The target is an integron gene cassette protein from Gammaproteobacteria, or possibly one domain of it: MTPLEKVEALYEELVVSYGDGRQREIRAASKLLLIALFELKEHDNRGWQDLVEDHVRMLRDEPERYRRLIDANRGRTKGLGLEDADLQDFVA

The starting binder is a 124-residue nanobody: QVQLQESGGGLVQAGESLRLSCAASGGTDVIVTMGWFRQAPGKEREFVASISTVSGKTYAMDFVKGRFTISRDNSKNTLYLQMNSLKPEDTAVYYCAANLQFGFYPKESDYDYWGQGTQVTVSS

This is the structural model for those sequences.
């Protein structure tokens, strides 16, 4: 499972845990956003604000491009420890 | 598939200028960061500069500030590196790279696509 697929699975788990509430998707996304924004700033990325702004700008202005970016990242295995070898064995 | 092709390298004398180009093709709309790296003989590949394809904001290492300028031609999907006041220590193979992640990433392991490189040789 790639890093983005793990995040997607966690999001779905959070949505289910909120039951049948009307805002459960927003509540789940908000928890992920809370942690993501804090960690981006905490690690002092030299452009964490510009990073967030670029996400918003692309999603607002080019939503289909943003969806293709999500799809490309879903297949991305960079940053996994030994998972490249394991993923090659199962994904190939 | 995204493909990157560098050009503009060559042999120049110290103090002269060169402009490197990198043409991107093949589904380039998922590229959100582009950058330049260089590798001198016997050394590891090192980050030079990068640019956001969305905002145009740039990041550069201190050793090139004031001499090298990264830029991008929005209409041609082409990345440039203008190198002025070249020194013998700038001699290296220069690589174009592209990334699917927004932000500042000076490590080569963060880049998904790479060109073949173009040789820059600066004689004293």
């Amino acid at each position: 499972m790639t890093p983005l697929e793990k995040v997607e699975a966690l999001y779905e788990e959070l949505v289910v845990s909120y039951g049948d509430g009307r805002q459960r998707e927003i509540r789940a996304a908000s928890k992920l956003l809370l942690i993501a924004l804090f960690e981006l700033k905490e690690h002092d990325n030299r452009g964490w604000q510009d990073l967030v702004e670029d996400h918003v700008r692309m999603l607002r202005d080019e939503p289909e491009r943003y969806r293709r970016l999500i799809d490309a990242n879903r297949g991305r295995t960079k940053g996994l420890g030994l998972e490249d070898a394991d993923l090659q064995d199962f994904v190939a | 598939q995204v493909q990157l092709q560098e050009s503009g390298g060559g042999l120049v004398q110290a103090g002269e200028s060169l402009r490197l180009s990198c043409a991107a093709s093949g589904g380039t709309d998922v590229i959100v960061t582009m950058g330049w790296f260089r590798q001198a003989p016997g050394k590891e590949r090192e980050f030079v500069a990068s640019i956001s394809t969305v905002s145009g904001k740039t990041y550069a290492m201190d050793f090139v500030k004031g001499r090298f300028t990264i830029s991008r031609d929005n209409s041609k999907n082409t990345l440039y590196l203008q190198m002025n006041s070249l020194k013998p220590e700038d001699t290296a193979v220069y690589y174009c790279a592209a990334n699917l992640q927004f932000g500042f990433y000076p490590k080569e392991s963060d880049y998904d696509y790479w060109g073949q490189g173009t040789q820059v040789t600066v004689s004293s």

The site is largely helical. On the target, an acidic stretch (D50, E53, D54) lies beside hydrophobic L51, M58 and L69, followed by basic R65 and R68, with loops around D44 and from R76 to L82. The nanobody's CDR1 meets the basic pair, CDR2 faces the acidic stretch, and CDR3 reaches from the hydrophobic patch to target R76 and K78. Residues are numbered sequentially along each chain, not by an antibody scheme.

All structures and binding effects here are computational judgments from a structure prediction model, not measurements. Each variant is built on the working design, the best so far, and compared with it.

The first variant pairs Y105F with E108D, and both are predicted to be tolerated, with binding about the same. In CDR3, binder Y105 only grazes target L51, while F105 makes no lasting contact. Neither acid at 108 engages the target, so there seems little to lose. The starting binder stays as the working design.

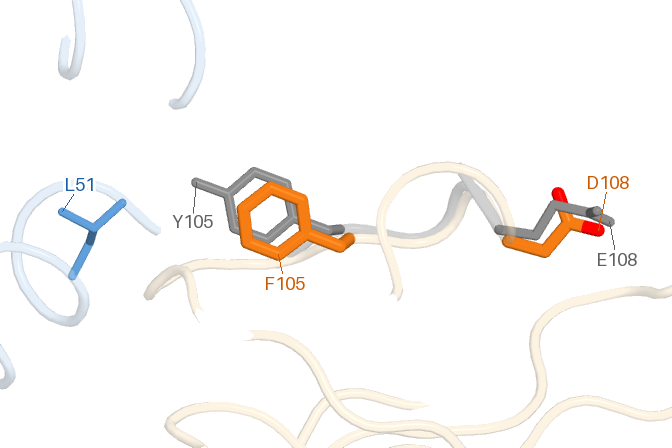
Y105F and E108D near target L51, with old side chains in gray, new ones in orange and target residues in blue. Here and below, any dashes link polar atoms that lie close in one sampled model; a bond that most other predictions lack is treated as absent in the text.

With S109Y and D112E, predicted binding is essentially unchanged. The longer acid at 112 keeps the salt bridge to target R76, and position 109 trades a glancing contact with target K78 for one with G79. Binder Y111 loses its backbone hydrogen bond to K78, at no evident net cost. Neither swap is kept.

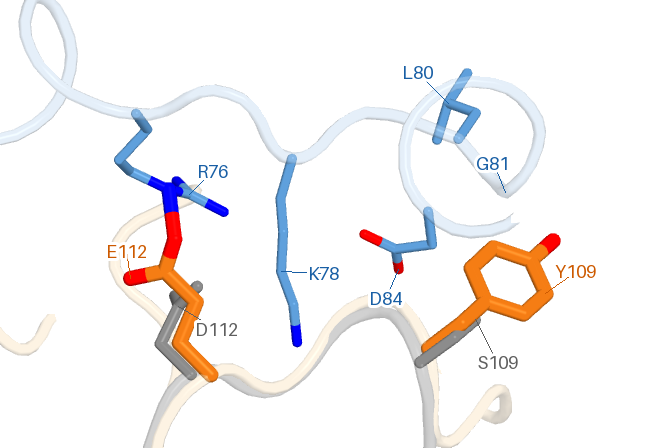
D112E and S109Y with target R76, K78, L80, G81 and D84.

V32A and D110Q are also predicted to be tolerated, without any gain. The small alanine in CDR1 gives up valine's contact with target L69, and Q110 loses the backbone hydrogen bond to target R76. A new hydrogen bond from binder Y59 to target D50 may compensate. The working design stands.

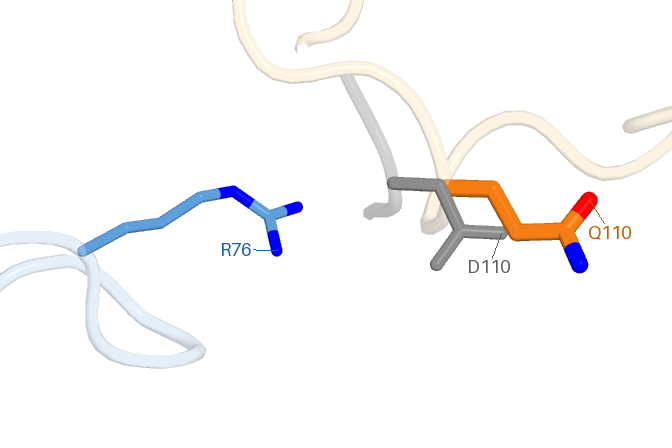
D110Q beside target R76.

Swapping in D29E and Y59S makes no real difference to predicted binding. E29 preserves the salt bridge to target R68 and the backbone hydrogen bond to R65, and lies against both arginines. Serine at 59 sheds only a marginal contact with target D50. Either acid appears to suit this basic patch, and the design keeps its aspartate.

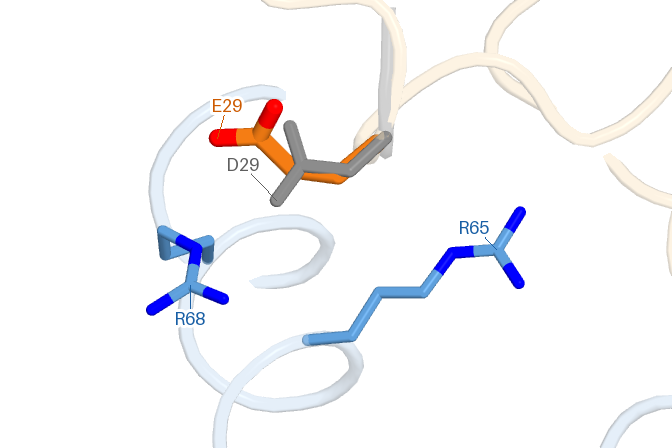
D29E with target R65 and R68.

Y59F with F102Y is predicted to destabilize the complex. Binder F102 sits against target D54, H55, M58 and L69, whereas tyrosine loses L69 and picks up L51. Its hydroxyl may fit this partly hydrophobic surface poorly. F59 also moves into contact with target R46, so the blame cannot be assigned, and both swaps are dropped.

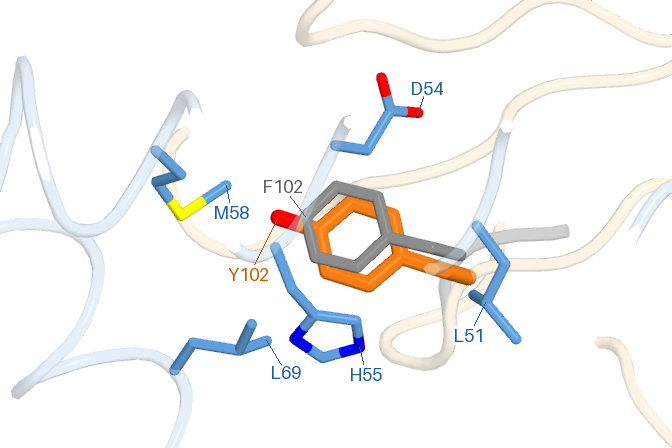
F102Y among target L51, D54, H55, M58 and L69.

The combination of T53Y, G103M and F104Q gives weaker predicted binding. In CDR2, T53 hydrogen-bonds to target R65, which the bulky tyrosine merely brushes. M103 finds no stable partner, and replacing glycine may restrict the loop. Q104 gains a hydrogen bond to the backbone of target G47, but that does not rescue the variant, which is set aside.

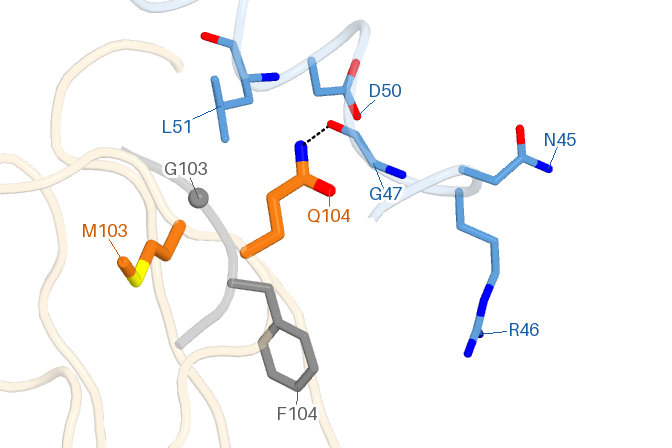
F104Q and G103M with target N45, R46, G47, D50 and L51.

A variant carrying L100F and F102L is less likely to bind, by the model. F100 reproduces leucine's contact with target A72 and its backbone hydrogen bond to N73. L102 still touches target D54 and H55 but no longer reaches M58 or L69. That lost hydrophobic coverage is the likelier cause, and the working design is unchanged.

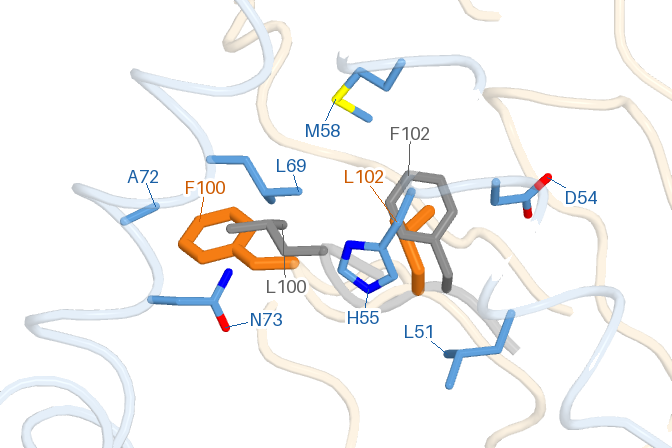
F102L and L100F with target L51, D54, H55, M58, L69, A72 and N73.

S55W with L100S is predicted to be severely damaging. The model cannot place this binder reliably, so there are no new contacts to read. Binder S55 lay at the edge of target D54 and R57, where tryptophan may not fit, and serine at 100 removes the hydrophobic side chain that covered target A72. Either could be responsible, and neither is kept.

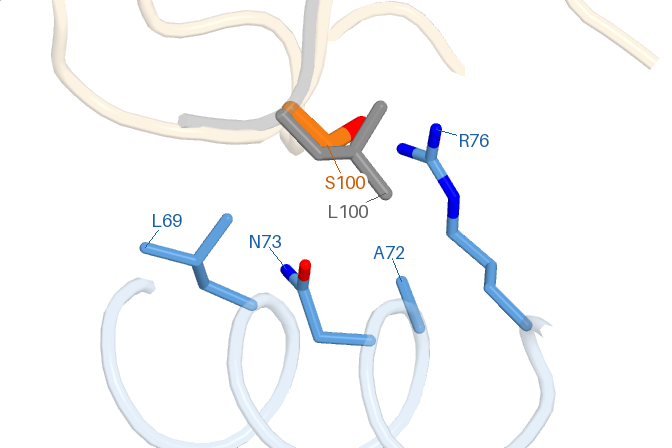
L100S with target L69, A72, N73 and R76.

Predicted binding is weaker with V54A and F104N. Binder V54 rests against target D54 and R57, and the shorter alanine hardly reaches them. Position 104 has no persistent contact before or after, so the loss of CDR2 packing is the more plausible explanation. This pair is discarded too.

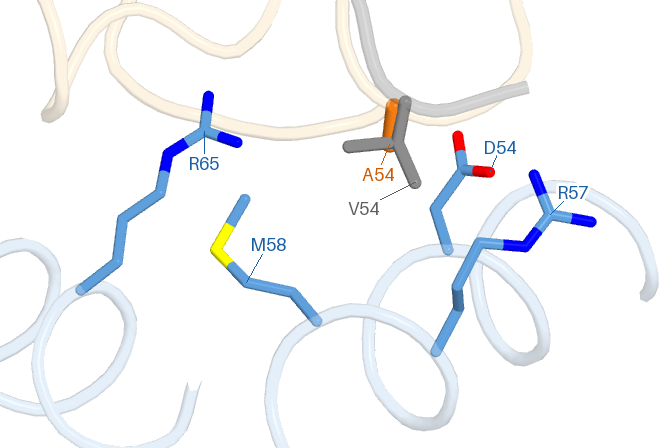
V54A with target D54, R57, M58 and R65.

Combining S55F with F102Y is predicted to destabilize the complex greatly, and the variant is dropped. The model finds no dependable binding arrangement. F102Y caused no such collapse when paired with Y59F, so suspicion falls on the large ring at binder position 55.

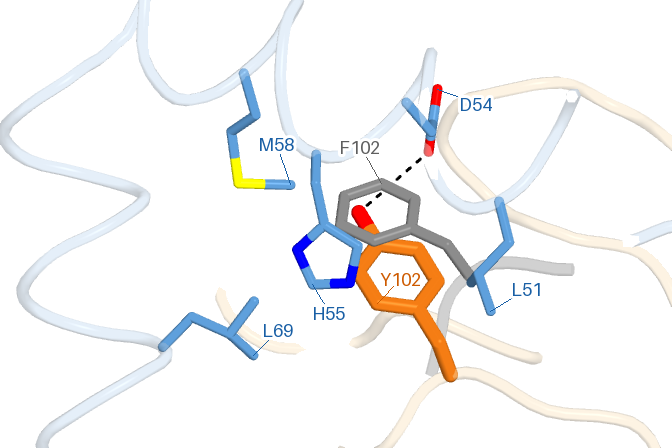
F102Y with target L51, D54, H55, M58 and L69.

N99S and F104R together are predicted to be advantageous. Where F104 had no steady partner, arginine forms a salt bridge with target D44 and lies along R46 and G47, despite sharing R46's positive charge. S99 gives up only a faint contact with target R76. The new charge pair probably drives the gain, though it is not tested alone. Both swaps enter the working design.

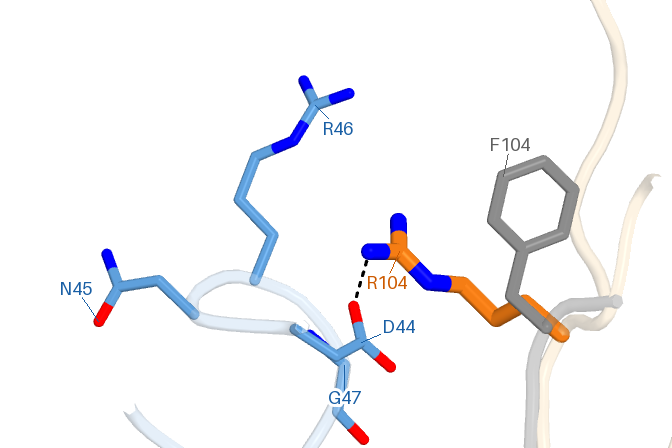
F104R with target D44, N45, R46 and G47.

V54K and D110E leave predicted binding about level. Lysine lies against target R57 and M58 and forms salt bridges with D61 and E62, while E110 keeps the backbone hydrogen bond to target R76. Binder V32 gains target M58 as F102 loses L69. Extra salt bridges need not bring a net gain, perhaps because exposed charges are already well solvated. Neither swap is adopted.

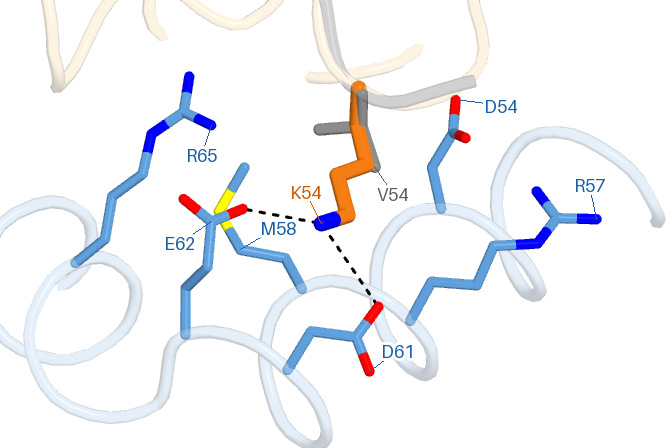
V54K with target D54, R57, M58, D61, E62 and R65.

With K57R and D110F, predicted binding is stronger. The binder's lysine paired only with target D50, but arginine's broad charged group spans D50, E53 and D54, even with the target's own R57 nearby. F110 retains the hydrogen bond to target R76, which uses the backbone and needs no acid. Binder V32 and V54 gain contact with target M58, while F102 loses L69. The wider charge network is a plausible cause, and both swaps are carried forward.

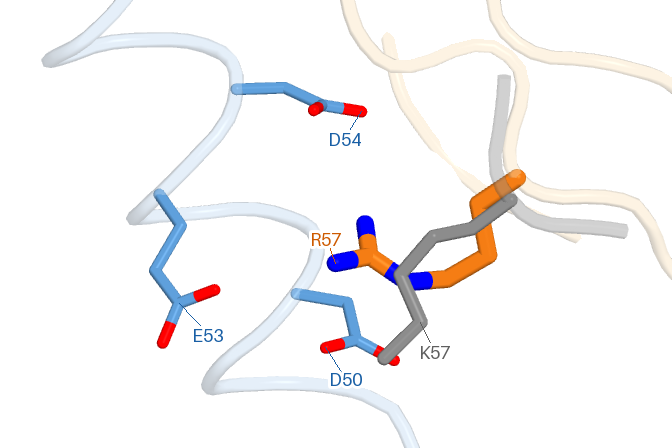
K57R with target D50, E53 and D54.

The reversal R57K, together with F102Q, is predicted to be damaging. Lysine bridges to target D50 and E53 but misses D54. Q102 hydrogen-bonds to target H55 yet loses M58, suggesting that a polar bond is a poor substitute for the ring's hydrophobic contact. Both may contribute, and the working design keeps R57 and F102.

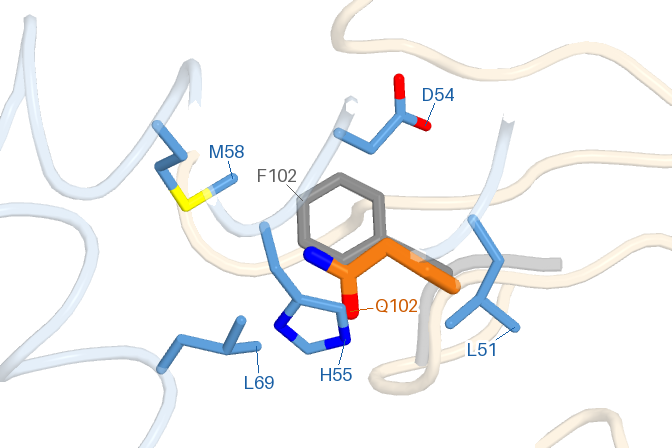
F102Q with target L51, D54, H55, M58 and L69.

S55K plus L100Y makes the nanobody far less likely to bind, by the model. In the working design, S55 hydrogen-bonds to target D54. Lysine exchanges this for a salt bridge to E53 and comes close to the positive target R57, while binder V32 and V54 lose target M58. Y100 keeps leucine's contacts with target A72, N73 and R76. A long side chain at 55 may be displacing CDR2, and the variant is rejected.

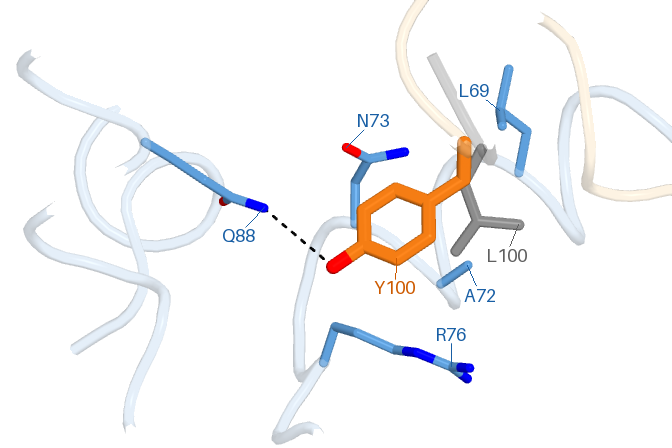
L100Y with target L69, A72, N73, R76 and Q88.

V30I, Q101M and S109A are jointly predicted to stabilize the complex. M101 keeps glutamine's contact with target R76 and adds L80, a natural partner for its hydrophobic side chain. I30 stays against target R68 and A72 but loses L69, and A109 retains a backbone hydrogen bond to R76. Binder D29, F102 and R104 gain packing against target R65, L51 and F90, respectively. No single swap can be credited, and all three are kept.

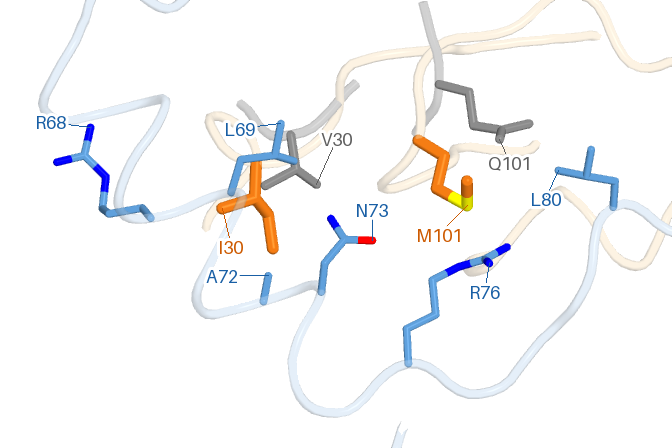
V30I and Q101M with target R68, L69, A72, N73, R76 and L80.

That makes this the best design overall, carrying V30I, K57R, N99S, Q101M, F104R, S109A and D110F. Its interface is modelled with confidence, and its predicted binding is far stronger than that of the starting nanobody: QVQLQESGGGLVQAGESLRLSCAASGGTDIIVTMGWFRQAPGKEREFVASISTVSGRTYAMDFVKGRFTISRDNSKNTLYLQMNSLKPEDTAVYYCAASLMFGRYPKEAFYDYWGQGTQVTVSS

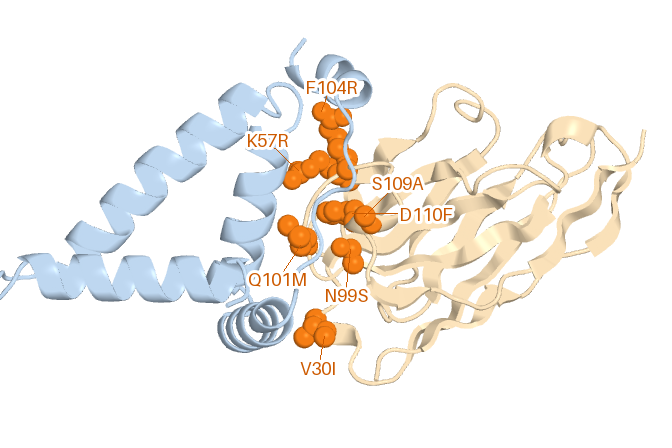
The final complex, with the target in pale blue, the binder in pale orange and the changed side chains as orange spheres.

For this target, the predictions favor complementary charges around a hydrophobic center. That means arginine at binder 57 for the target's D50, E53 and D54, arginine at 104 for target D44, and acids at 29 and 112 for target R68 and R76. Between them, the favored design has phenylalanine at 102 against target L51, H55 and M58, leucine at 100 over A72, and methionine at 101 reaching L80. Binder Y105 and K107 extend the final interface to target L82, D86 and F90, while positions 109 and 110 bond through the backbone and accept varied side chains.

In CDR2, the predictions favor threonine at 53 for its bond to target R65, more than an alanine's reach at 54, and a small serine at 55. Although swaps were always made in combination, the clearest warnings are to avoid enlarging position 55, which featured in every severe predicted loss, and to avoid replacing F102, since every variant that did so was predicted to bind more weakly.